How does a small protein hold a helical surface where exposed aromatic rings sit beside polar and charged side chains? It has to cover the rings while leaving the polar groups with partners or access to water. That is the problem a bacterial DUF3703 domain-containing protein poses for this 94-residue minibinder. All structures and outcomes here are model predictions, untested by experiment.

Target sequence: MNKTLEDAFENEMSLGKFFYFSADFINSFSHFERAHVLGQRYVIPHTRTHFWMLRIGIKRRDLKEIVGQLFRIPVGMIGSAIGIVPTGNTGGSNVNALLKMKIPMDLQKTIDGDK

Starting binder: SEETKEAAKEVLENAKKLLIRLLREYYGKENEEKFKKEAEKVKKIKSPEEFDKKLDEVKKLIAGNPELESSRSYQLGESFRGLLKRVYEIAESD

Binder helices 1 and 5 form the starting interface. The binder's Thr4, Ala7, Ala8, Val87 and Ile90 surround target Phe18, while its Val11 and Leu83 meet target Leu15. Each trial mutates the current lead, the best binder so far.

Trial 1: What does D94Q do at the binder's C-terminus?

Result: Computed binding goes up. Asp94 has no lasting contact with the target, whereas Gln94 rests against target Ser22 and hydrogen-bonds to its backbone. The longer side chain probably helps because its amide can donate a hydrogen bond. The mutation is kept.

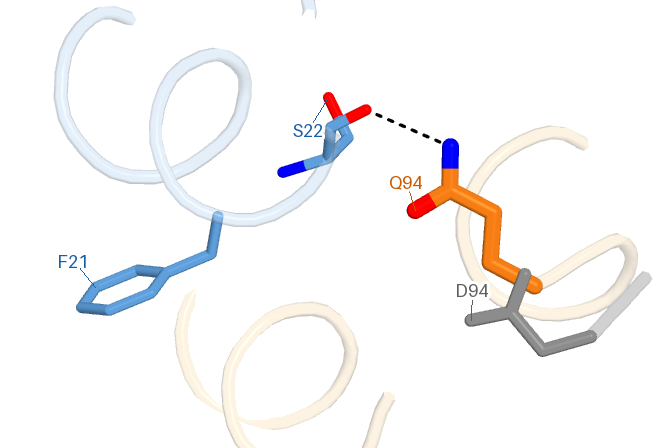
D94Q is shown near target Phe21 and Ser22, with the old side chain gray, the new one orange and target residues blue. Here and below, any dashes link polar atoms that lie close in one sampled model; the description keeps to bonds found in a majority of the models.

Trial 2: What follows from R21E, a charge reversal in helix 1?

Result: The variant is a poorer predicted binder and is set aside. Binder Arg21 forms a salt bridge with target Asp7. Glu21 still touches target Lys3 and adds a hydrogen bond to target Thr4, but repulsion from Asp7 likely outweighs these. Binder Gln94 also loses its hydrogen bond.

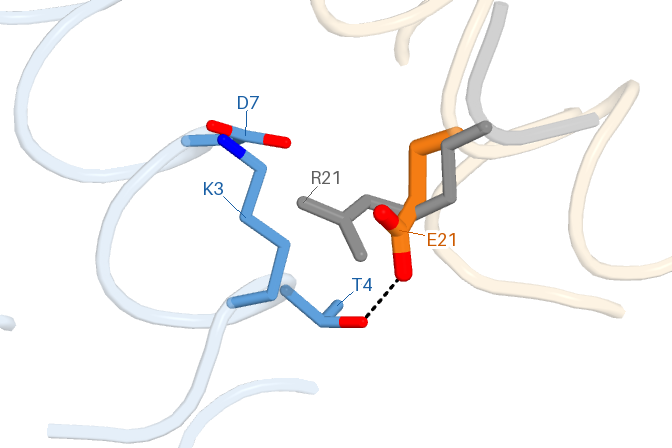
R21E is shown with target Lys3, Thr4 and Asp7.

Trial 3: How does T4I fare, early in helix 1?

Result: Computed binding holds about level, so binder Thr4 stays. Isoleucine keeps the contacts with target Phe18 and Ser22 but lacks the hydroxyl that bonds to the backbone of target Phe21. That bond appears dispensable.

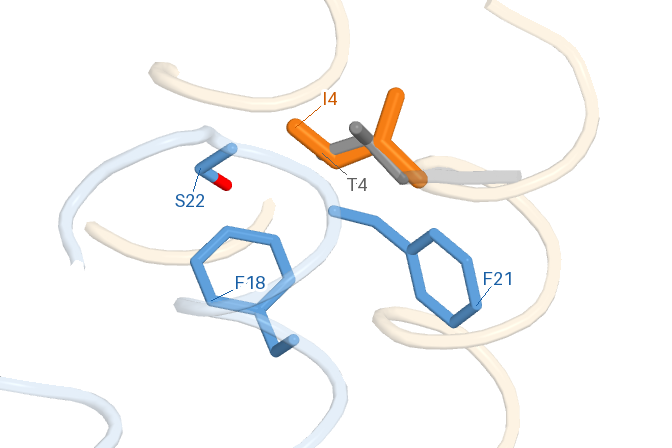
T4I is shown with target Phe18, Phe21 and Ser22.

Trial 4: What happens with V87D in helix 5?

Result: There is a large predicted loss, and Val87 is retained. The valine lies against target Phe18, while the aspartate variant cannot be placed reliably on the target. The likely cost is burying a charge beside an aromatic ring.

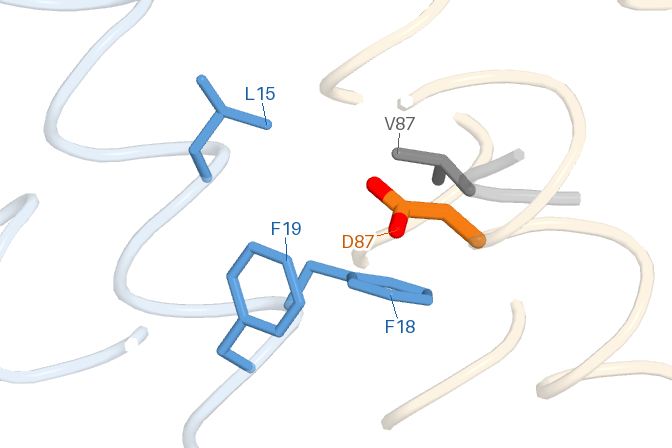
V87D is shown with target Leu15, Phe18 and Phe19.

Trial 5: What does an aromatic ring do in R21W?

Result: Computed binding drops sharply, so the current lead keeps Arg21. Tryptophan cannot reproduce the salt bridge to target Asp7, and its rigid bulk may fit poorly beside target Lys3. No dependable bound arrangement emerges to check either idea.

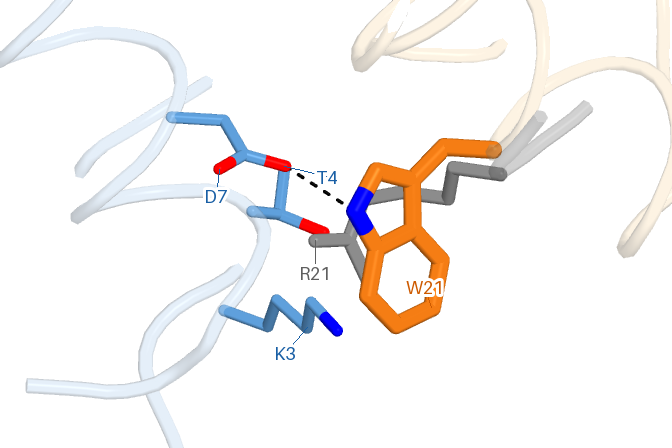
R21W is shown with target Lys3, Thr4 and Asp7.

Trial 6: How does the start of helix 1 respond to E3F?

Result: Predicted binding is essentially unchanged, and the mutation is not kept. Binder Glu3 already touches target Phe21, and phenylalanine does the same. Pairing two rings at this edge seems to add little.

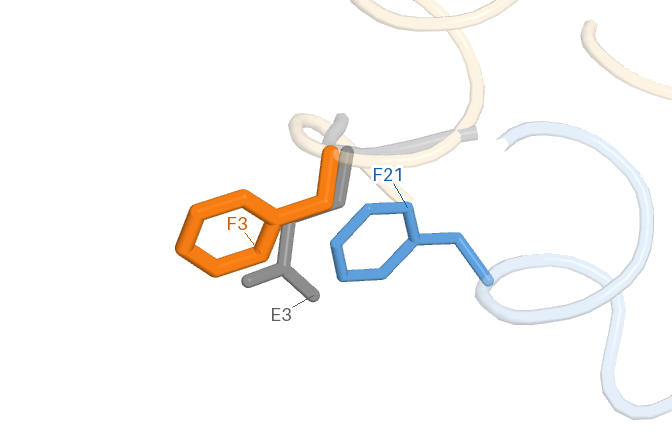
E3F is shown with target Phe21.

Trial 7: What comes of E10L in helix 1?

Result: Computed binding goes down, and binder Glu10 stays. Leucine preserves the contact with target Ser14 but gives up the salt bridge to target Lys17. That charge pair probably matters, although contacts elsewhere shift too.

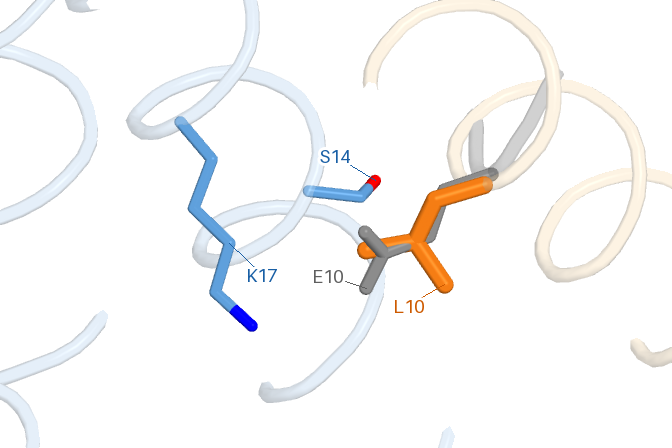
E10L is shown with target Ser14 and Lys17.

Trial 8: What is the effect of F80D in helix 5?

Result: The variant is a better predicted binder and becomes the current lead. Phe80 leans on target Asn11, whereas Asp80 has no persistent partner. Meanwhile binder Leu18 gains contact with target Asn11, and binder Asn14 hydrogen-bonds to the backbone of target Glu10. Removing the ring may let helix 1 settle against this polar patch.

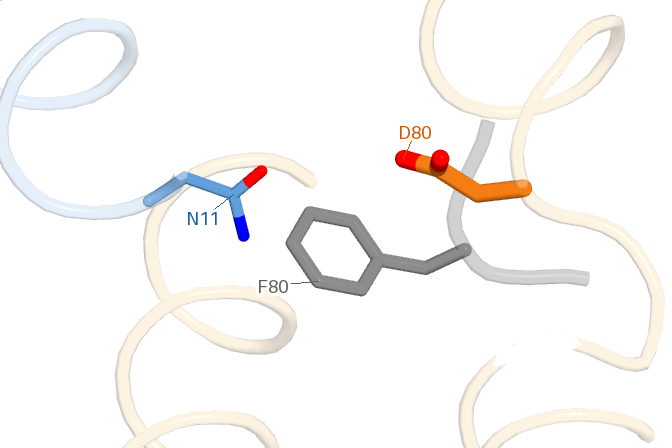
F80D is shown with target Asn11.

Trial 9: How does R72P play out in helix 5?

Result: It brings a predicted gain and is carried forward. Arg72 touches target Lys109, Thr110 and Gly113, and Pro72 keeps the Lys109 and Thr110 contacts. Binder Asp80 gains a hydrogen bond to target Asn11 as binder Asn14 loses its bond to the target backbone. These exchanges do not clearly explain the gain, though proline may usefully stiffen the region.

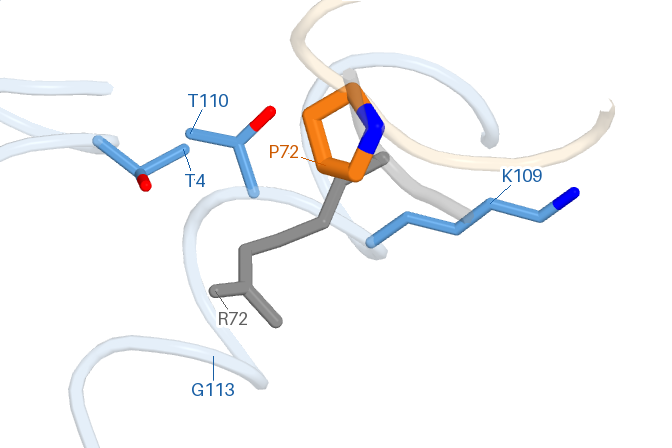
R72P is shown with target Thr4, Lys109, Thr110 and Gly113.

Trial 10: What does proline do in helix 1, as T4P?

Result: Computed binding scarcely moves, and the current lead stands. Binder Thr4 touches target Phe18 and bonds to the backbone of target Phe21, while proline simply rests against Phe21. As with isoleucine, nonpolar contact seems an adequate substitute.

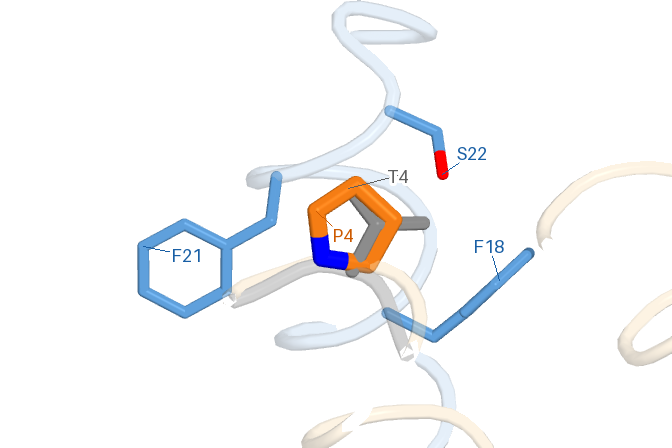
T4P is shown with target Phe18, Phe21 and Ser22.

Trial 11: What happens when V11I adds a carbon in helix 1?

Result: Computed binding falls steeply, so Val11 stays. Isoleucine keeps valine's contacts with target Ser14 and Leu15 and also reaches target Phe18. However, binder Asn14 loses contact with target Glu10 and Asn11, and binder Leu18 also parts from Asn11. The added bulk may lever the neighbouring stretch of helix away.

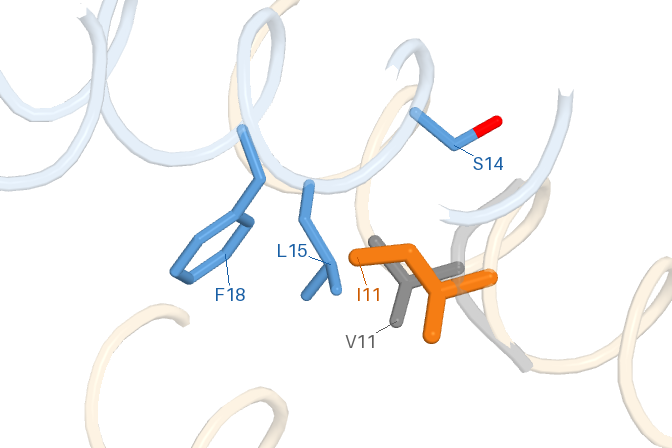
V11I is shown with target Ser14, Leu15 and Phe18.

Trial 12: What does the charge reversal D80K do?

Result: There is no clear predicted gain or loss, and Asp80 remains. Both side chains hydrogen-bond to target Asn11, and lysine also lies along it. The sign of the charge appears unimportant here.

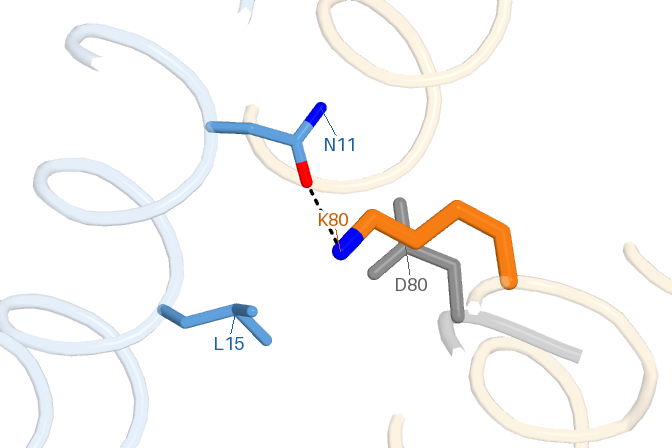
D80K is shown with target Asn11 and Leu15.

Trial 13: How does T4P/R21V/L76I/D80N fare across helices 1 and 5?

Result: Computed binding rises, and all four mutations enter the current lead. Binder Pro4 touches target Phe18 and Phe21, without threonine's hydrogen bond. Val21 stays against target Lys3 but gives up the salt bridge to target Asp7, which binder Lys17 now touches. Ile76 meets target Ala8 as leucine does, and Asn80 preserves the hydrogen bond to target Asn11. Binder Asn14 also regains its bond to the target backbone. No single mutation can take the credit, and T4P alone is neutral.

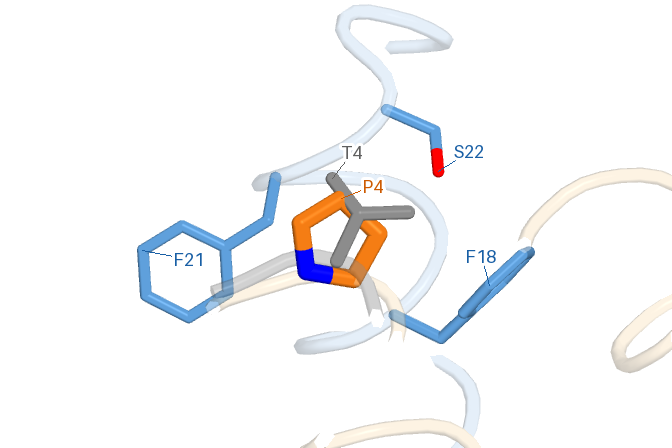
T4P is shown with target Phe18, Phe21 and Ser22.

Trial 14: What follows from I90W in helix 5?

Result: The variant is a far poorer predicted binder and is dropped. Both isoleucine and tryptophan touch target Phe18, but the distant contact between binder Lys17 and target Asp7 disappears. The large ring may disturb how the binder sits, though the contacts hardly explain so large an effect.

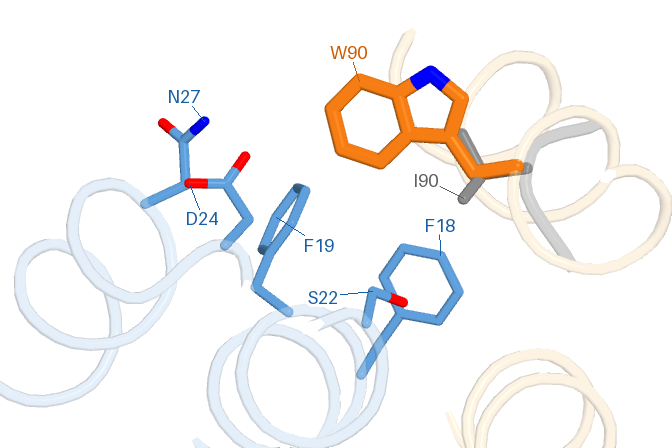
I90W is shown with target Phe18, Phe19, Ser22, Asp24 and Asn27.

Trial 15: What is the effect of E3W in helix 1?

Result: The predicted loss is large, and Glu3 is retained. Glutamate lies against target Phe21, but tryptophan leaves the binder's placement uncertain. Since phenylalanine is tolerated here in an earlier lead, tryptophan's size or shape is a likelier cause than the missing charge.

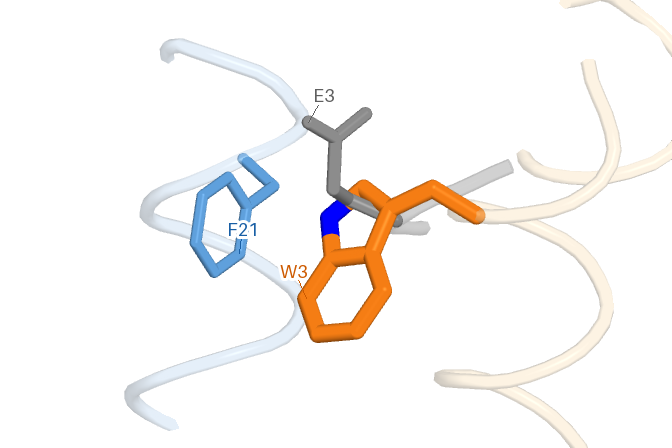
E3W is shown with target Phe21.

Trial 16: How does helix 1 respond to A15L?

Result: Computed binding goes up, and the mutation is kept. Alanine and leucine both only graze target Asn11, so direct contact does not explain the gain. Elsewhere, binder Ala7 meets target Lys17, binder Glu10 now hydrogen-bonds to target Ser14, and binder Asn80 loses its bond to target Asn11. Binder Lys17 also approaches the like-charged target Lys3. Leucine may act indirectly, by adjusting how helix 1 sits.

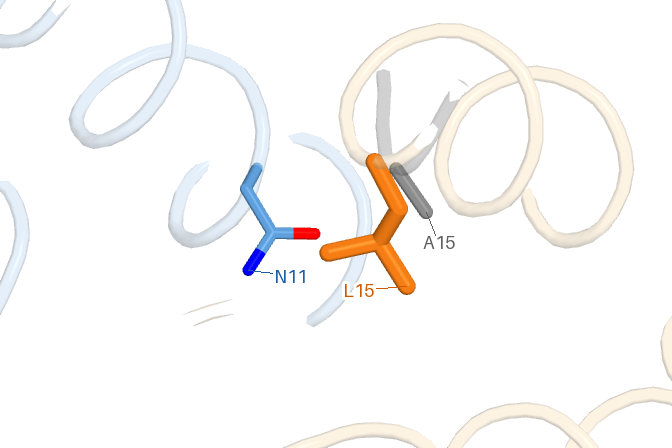
A15L is shown with target Asn11.

The best design overall carries T4P/A15L/R21V/R72P/L76I/F80N/D94Q. It is a far better predicted binder than the start, and its interface is modelled with confidence.

Final binder: SEEPKEAAKEVLENLKKLLIVLLREYYGKENEEKFKKEAEKVKKIKSPEEFDKKLDEVKKLIAGNPELESSPSYQIGESNRGLLKRVYEIAESQ

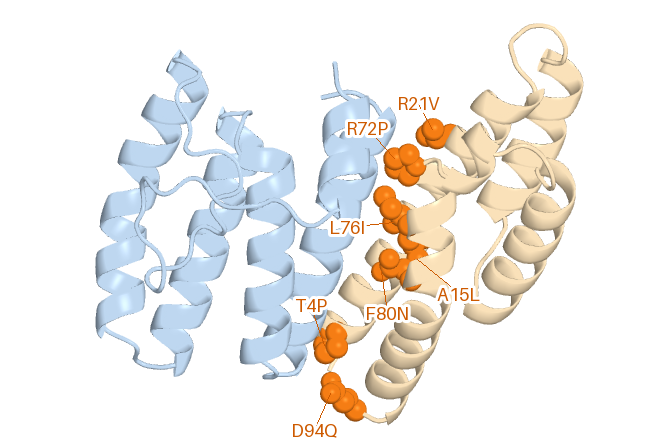
The final complex is shown with the target pale blue, the binder pale orange and the side chains that differ from the start as orange spheres.

What does this target want from a binder?

The predictions favor a close nonpolar fit around target Phe18 and Leu15, supplied by binder Pro4, Ala7, Ala8, Val11, Leu83, Val87 and Ile90. Small and medium side chains suit this patch. Beside it, they favor glutamate at binder position 10 to pair with target Lys17, while binder Asn14 meets target Glu10, Asn11 and Ser14. They also prefer leucine at binder position 15, proline at 72, glutamine at 94 and a polar residue over phenylalanine at 80. Position 4 accepts threonine, isoleucine or proline, and position 21 takes arginine or, alongside other mutations, valine.

The models argue against an acidic residue at binder position 87 or 21, extra bulk at 11, and tryptophan at 3, 21 or 90.